User: The target is a Fido domain-containing protein from Bacillaceae: MELPREYMDDFLVRMTHHSSAIENNTISLPETVSIILHHTVPNKVSLRELYEIDNHRYAMEYLFDPDTLQKDFTMDVLLETHSLLMNRLHHERGKFKTEVNYIKGTDFETTKPNETPLAMKQWLDNINYRVNLATSKEEIVQLVCESHISFERIHPFADGNGRTGRLMKNYLLLKNDLAPLIIEKEEKERYIFFLSTQDVEGFREYAEKKIKKERNRIYSFKANESKLENDFEP
The starting binder is a nanobody, numbered sequentially along its chain: QVQLVESGGGLVQAGGSLRLSCAASRSTFPIYYMGWYRQAPGKQRELVADISRKGWIDYADSVKGRFTIARDNAKNTAYLQMNSLKPEDTAVYYCNAFGFFRLGGDLWGQGTQVTVSS

Co-folded model of the target and the binder:
Amino acid sequence: MELPREYMDDFLVRMTHHSSAIENNTISLPETVSIILHHTVPNKVSLRELYEIDNHRYAMEYLFDPDTLQKDFTMDVLLETHSLLMNRLHHERGKFKTEVNYIKGTDFETTKPNETPLAMKQWLDNINYRVNLATSKEEIVQLVCESHISFERIHPFADGNGRTGRLMKNYLLLKNDLAPLIIEKEEKERYIFFLSTQDVEGFREYAEKKIKKERNRIYSFKANESKLENDFEP
Amino acid sequence: QVQLVESGGGLVQAGGSLRLSCAASRSTFPIYYMGWYRQAPGKQRELVADISRKGWIDYADSVKGRFTIARDNAKNTAYLQMNSLKPEDTAVYYCNAFGFFRLGGDLWGQGTQVTVSS
């Protein structure tokens, strides 16, 4: 497996792999590297899973483009991200749900379809208001964790809510000069526990540790290439 | 093309001070972090300090309390005040500007020698 040379490629591959794996995509990290960095298709992968990985690359390229990061956070940014993620996968890409939906493994009710546009407008307005008031890294991370939990409980799309929400979380972090948060597939149960119990404080503490580690990873790309190779060895 | 213009290095006695400056030419993309890395002979390049456009600062443990980084966003310029210098601070100091995705990662200055004599 050829290792990423730049942090951008490292972030793209790891975020795509782990976020897709949380949604039960079976494509491995080495296979994700092949698809995203080398433009090659591994043997014996489903077309749907391949599209999920390939679409995630295009969505990240849009969302983390400097132009998108610099402009105001609007509903159009969210809807375009979802549209790119769900290309060739769902006919309602870039549109809020029109039918009642459910989150597998939970018994709470998501926001009703007819209430979703208003709920999402309020969600967006609250984020923009609180970002403008924040004076510390901790306040930004708190807001991002709260907003992510709220997004997942609204569940505004027919499909693709998890991947969309996790990308929007990182959009907010990077927009505010913080390192991204990559939730690893091995941490899925802990992550789902934060969401299902609405444990904002627990999620914030987890996020701060992961963001700090991610900052250190970014620094290591600025150091020496031989150190980066060790990070990818089993 | 963004370029970094560095100044302020040199030779100083232990206990002395130096101030480094790094100005980024006008950029079409935001510069998220500006800072310094240093590399002594035979060692890996290491973070000294960096500062984001929002004022989030990180220091290496070895320089905390002695170095102070600041940034003027209007001029795209960062400053590193280095006080209480020690011989182990001797290195080439590289300005770094990180503009995230559009800049292909990082921009690096040519480096400036800082030598601290005993």

Model: All structures and effects on binding here are computed predictions, not measurements.

User: The binder's Ser52, in CDR2, hydrogen-bonds to and rests against the target's Asp177. Describe the change in predicted affinity resulting from S52N.

Model: Predicted affinity falls sharply, and no reliable binding pose emerges. Asparagine can hydrogen-bond too, but is probably too bulky here.

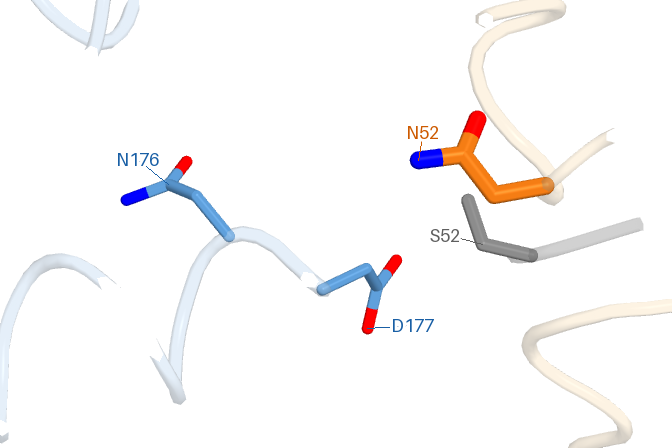
S52N beside the target's Asn176 and Asp177, with the old side chain gray, the new one orange and target residues blue. The close-ups each come from a single predicted structure, whose polar contacts are dashed; some don't hold up in repeat predictions, and the text doesn't count them.

User: Could S52D, replacing that same partner of Asp177, give the binder a tighter hold?

Model: No, the predicted hold is far looser, again without a dependable pose. Aspartate likely swaps a hydrogen-bond donor for a charge that repels Asp177.

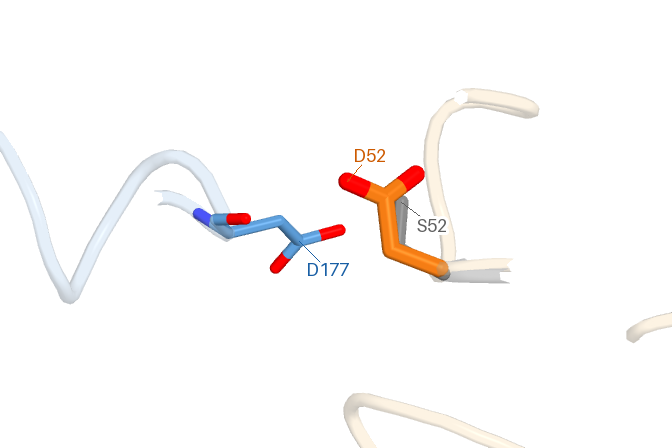
S52D overlaid on the earlier pose, beside the target's Asp177.

User: Asp50, in CDR2, forms a salt bridge with the target's Arg215 and hydrogen-bonds to and touches Tyr219. Estimate whether D50Q improves, impairs, or maintains binding.

Model: It likely impairs binding severely, leaving the binder's placement uncertain. Neutral glutamine cannot form the salt bridge, and its extra length may misplace its polar tip.

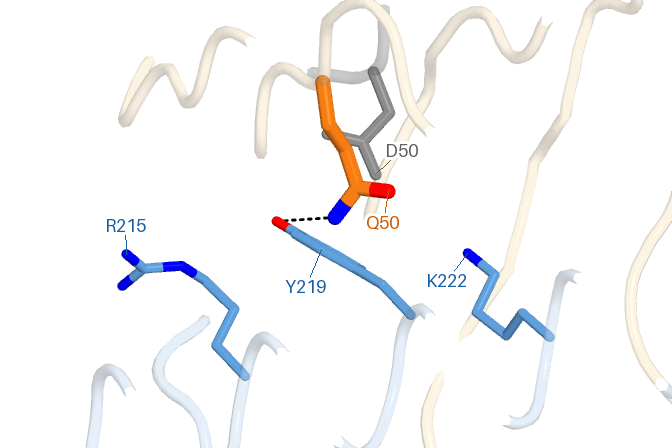
D50Q near the target's Arg215, Tyr219 and Lys222.

User: With S52G, which removes the hydroxyl bonded to Asp177, does the binder become less sticky?

Model: Yes, it is predicted to be less sticky. Gly52 only grazes Asp177, and the binder's Lys54 stops packing there, although its Pro30 gains contact with the target's Pro66. Glycine avoids crowding and repulsion, which may explain the milder loss, but cannot replace serine's hydrogen bond.

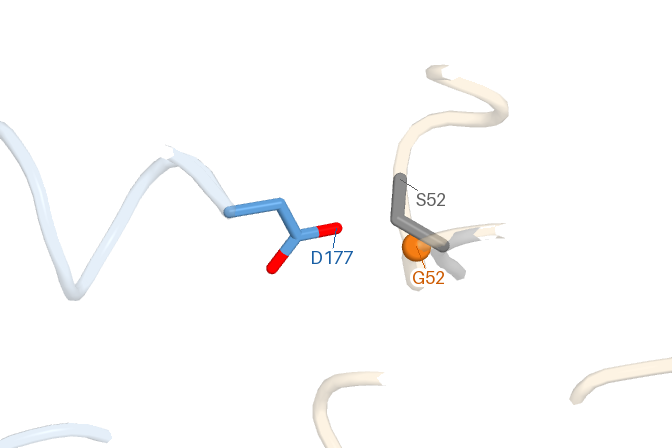
S52G beside the target's Asp177.

User: Arg102, in CDR3, just brushes the target's Pro66. Describe the change in predicted affinity resulting from R102L.

Model: Predicted affinity holds about steady, so the starting design remains the running best. Leu102 lies against the target's Met8, Glu61 and Phe64, and the binder's Trp108 gains a hydrogen bond to Glu225. These contacts do not explain the lack of a gain.

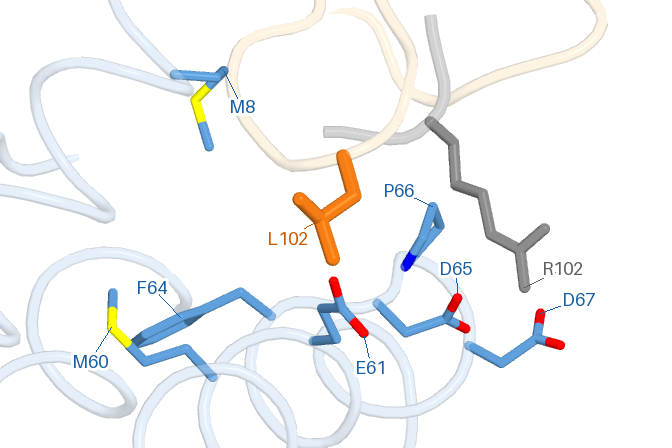
R102L near the target's Met8, Glu61, Phe64 and Pro66.

User: Trp56, in CDR2, covers the target's Thr135, Ser136, Lys137 and Asp177, and hydrogen-bonds to the Asn176 backbone. Could W56M tighten the hold?

Model: No, the modelled hold is much looser, with no trustworthy pose. Methionine is hydrophobic, but lacks the broad ring and NH donor that this patch seems to need.

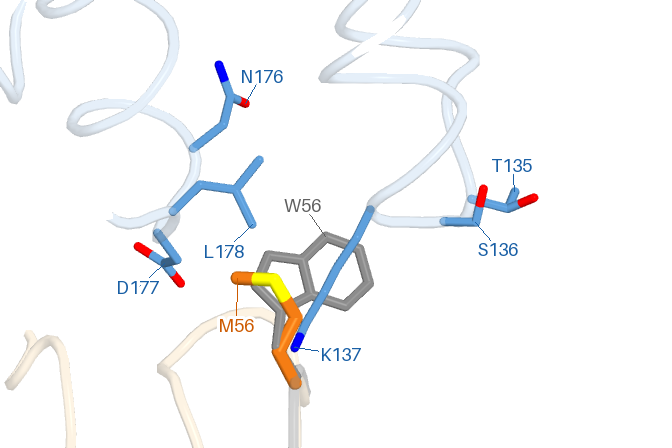
W56M overlaid on the earlier pose, near the target's Thr135, Ser136, Lys137, Asn176 and Asp177.

User: Phe100, in CDR3, sits against the target's Tyr7 and Leu174. Estimate whether F100Y improves, impairs, or maintains binding.

Model: It improves predicted binding, and this variant becomes the running best. Tyr100 only lightly touches Pro66, Leu69 and Leu174. The binder's Tyr32 now meets Asp177, while its Lys54 loses a hydrogen bond to Asn176. The added hydroxyl may reposition the ring, but the contacts offer no clear reason for the gain.

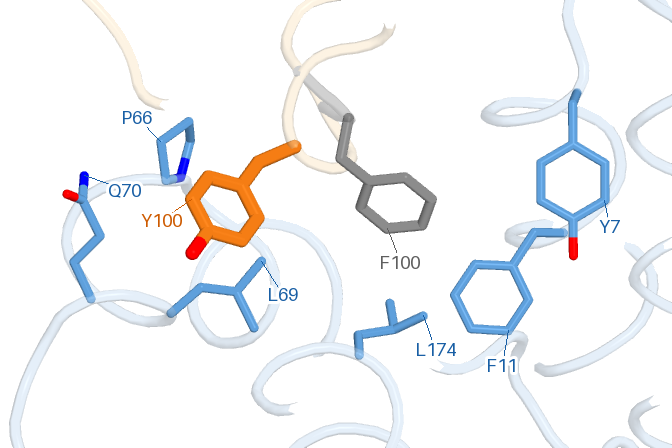
F100Y near the target's Tyr7, Pro66, Leu69 and Leu174.

User: Asp58, in CDR2, forms a salt bridge with the target's Arg215 and a hydrogen bond with Tyr219. Does D58E make the binder less sticky?

Model: No, it is predicted to be about equally sticky, and the running best stays. Glu58 leans on Tyr219 but makes neither bond. Those bonds may be dispensable while the binder's Asp50 engages the same pair.

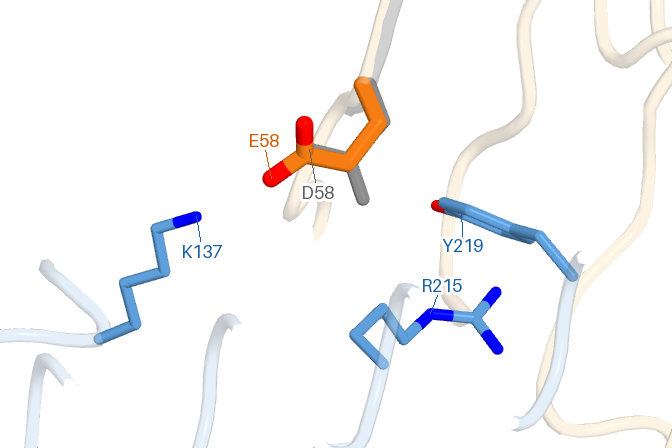
D58E near the target's Lys137, Arg215 and Tyr219.

User: Pro30, in CDR1, rests on the target's Gln70. Describe the change in predicted affinity resulting from P30G.

Model: Predicted affinity falls steeply. Gly30 makes no consistent contact, and the binder's Asp106 loses its salt bridge to Lys222. New bonds from its Lys54 to Asn176 and Asp58 to Lys137 do not compensate. Proline probably both supplies contact and stiffens the loop, whereas glycine does neither.

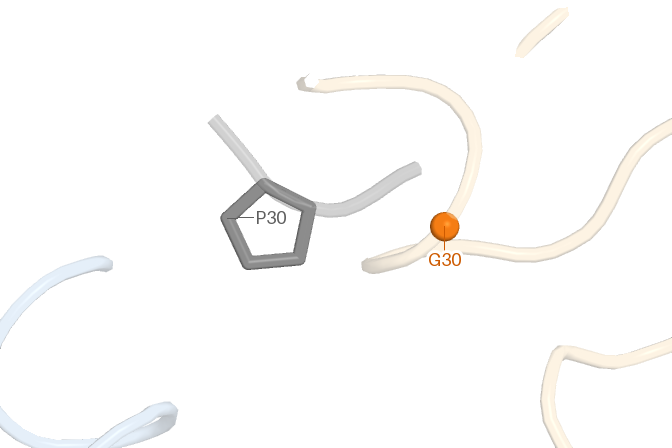
P30G with the old binder overlaid on the variant's pose, and no target residue near enough to draw.

User: Lys54, in CDR2, touches the target's Asn176 and Asp177, and its backbone hydrogen-bonds to Asp177. Could K54Y give a tighter hold?

Model: No, a far looser hold is predicted. The binder adopts a different pose, with Tyr54 against the target's Glu201, Gly202 and Glu205. A flexible, positive side chain probably suits the surroundings of Asp177 better than a bulky neutral ring.

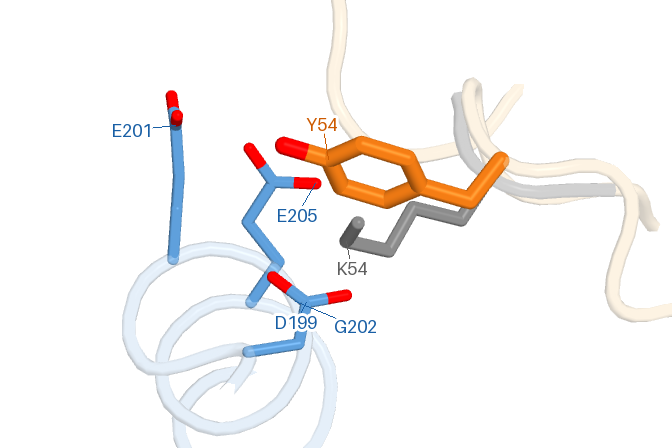
K54Y with the old binder overlaid on the variant's pose, near the target's Glu201, Gly202 and Glu205.

User: Returning to Asp50, which bonds to Arg215 and Tyr219, estimate whether D50Y improves, impairs, or maintains binding.

Model: It likely impairs binding. Tyr50 packs against Tyr219 but makes neither bond. The binder's framework Tyr37 gains a hydrogen bond to the Tyr219 backbone and contact with Ala223, while its Asn96 loses a hydrogen bond to Lys222. Aromatic packing may soften the loss of charge, which glutamine could not do.

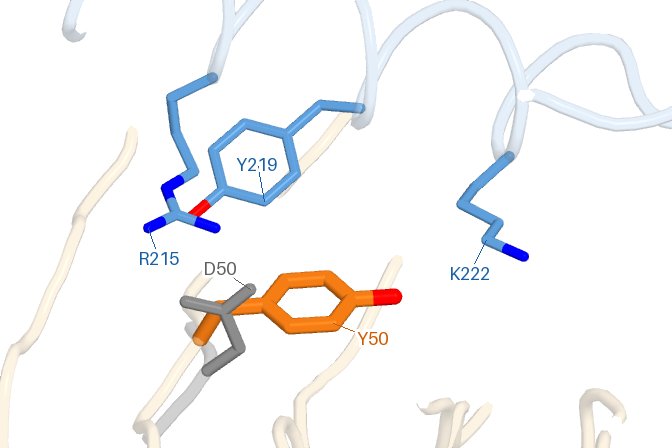
D50Y near the target's Arg215, Tyr219 and Lys222.

User: Tyr32, in CDR1, lies against the target's Asp177. Does Y32T make the binder less sticky?

Model: No, it is predicted to become stickier, and this variant is the new running best, keeping F100Y. Thr32 still touches Asp177, and the binder's Asn96 now packs against Lys222. A smaller neutral side chain may let the surfaces settle together, though the contacts change little.

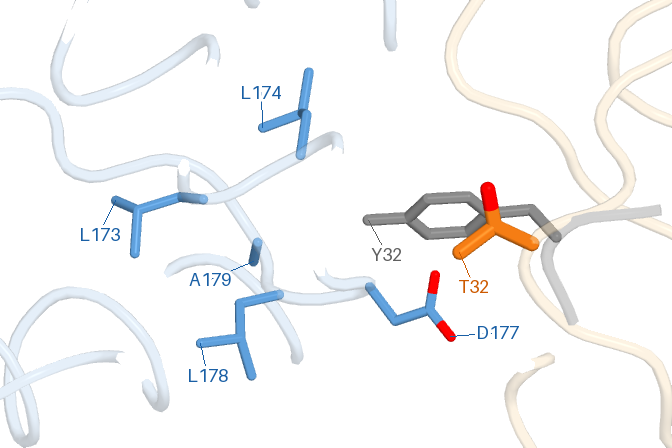
Y32T near the target's Leu174, Asp177 and Leu178.

User: With Thr32 in place, Asp50 still bonds to Arg215 and Tyr219. Describe the change in predicted affinity resulting from D50Y now.

Model: Predicted affinity falls again. Tyr50 trades both bonds for packing on Tyr219, and Tyr37 gains the same contacts as before. The binder's Asp58 also meets Tyr219, but its Pro30 leaves Pro66, Tyr33 leaves Arg215, and Asn96 loses its hydrogen bond to Lys222. The charge pair appears important in both backgrounds.

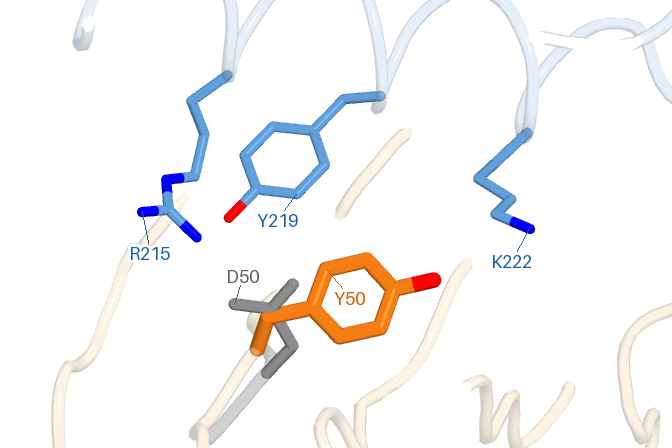
D50Y in the Thr32 background, near the target's Arg215, Tyr219 and Lys222.

User: Trp56 still spans the target's Thr135 to Lys137 and Asp177, bonding to the Asn176 backbone. Could W56Q tighten the hold?

Model: No, the predicted hold is much looser, and no convincing pose forms. Glutamine can donate a hydrogen bond yet fares as poorly as methionine, suggesting that the large flat ring matters.

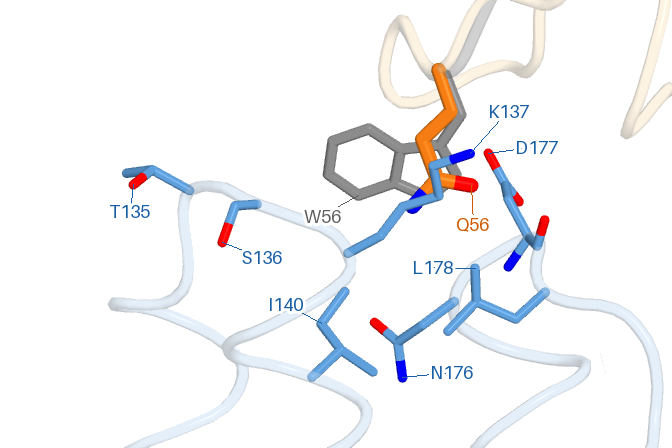
W56Q overlaid on the earlier pose, near the target's Thr135, Ser136, Lys137, Asn176 and Asp177.

User: Thr32 touches the target's Asp177. Estimate whether T32D improves, impairs, or maintains binding.

Model: It likely impairs binding greatly. Asp32 puts a negative charge near Asp177, and repulsion is the probable cause. CDR3 contacts change too: Phe101 moves from the target's Pro66 to Met8, Phe11 and Phe64, Tyr100 leaves Met8, and Arg102 loses a salt bridge to Asp9.

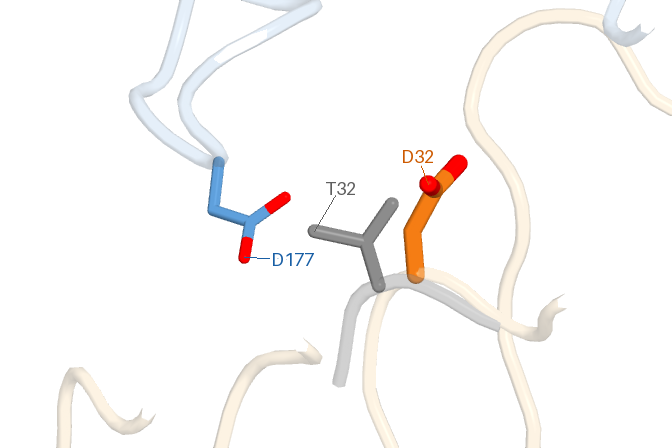
T32D beside the target's Asp177.

User: Which design is best overall?

Model: The design carrying F100Y and Y32T has a confidently modelled interface and far better predicted binding than the start: QVQLVESGGGLVQAGGSLRLSCAASRSTFPITYMGWYRQAPGKQRELVADISRKGWIDYADSVKGRFTIARDNAKNTAYLQMNSLKPEDTAVYYCNAFGYFRLGGDLWGQGTQVTVSS

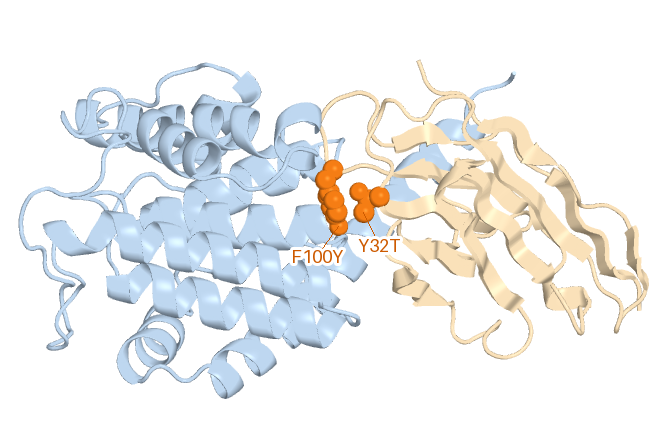
The final complex, with the target pale blue, the binder pale orange and the substituted side chains as orange spheres.

User: What does this target want from a binder?

Model: The predictions favor surrounding the target's Asp177 with small neutral hydroxyl residues, Ser52 and Thr32, and positive ones, Arg53 and Lys54. They also favor Trp56's broad ring over Thr135 to Lys137, Asp50's charge against Arg215, and rigid Pro30 against Pro66 and Gln70. Tyrosine is preferred to phenylalanine at binder position 100, where it finally rests on the target's Met8, Leu174 and Ile218. The binder's Tyr37, Asn96, Phe98, Asp106 and Trp108 gather around Lys222, though no substitution tests them. Positions 58 and 102 tolerate the one substitution tried at each.

The changes to avoid are negative charge at 32 or 52, enlarging or removing Ser52's side chain, glycine at 30, tyrosine at 54, neutralizing Asp50, and giving up the ring at 56.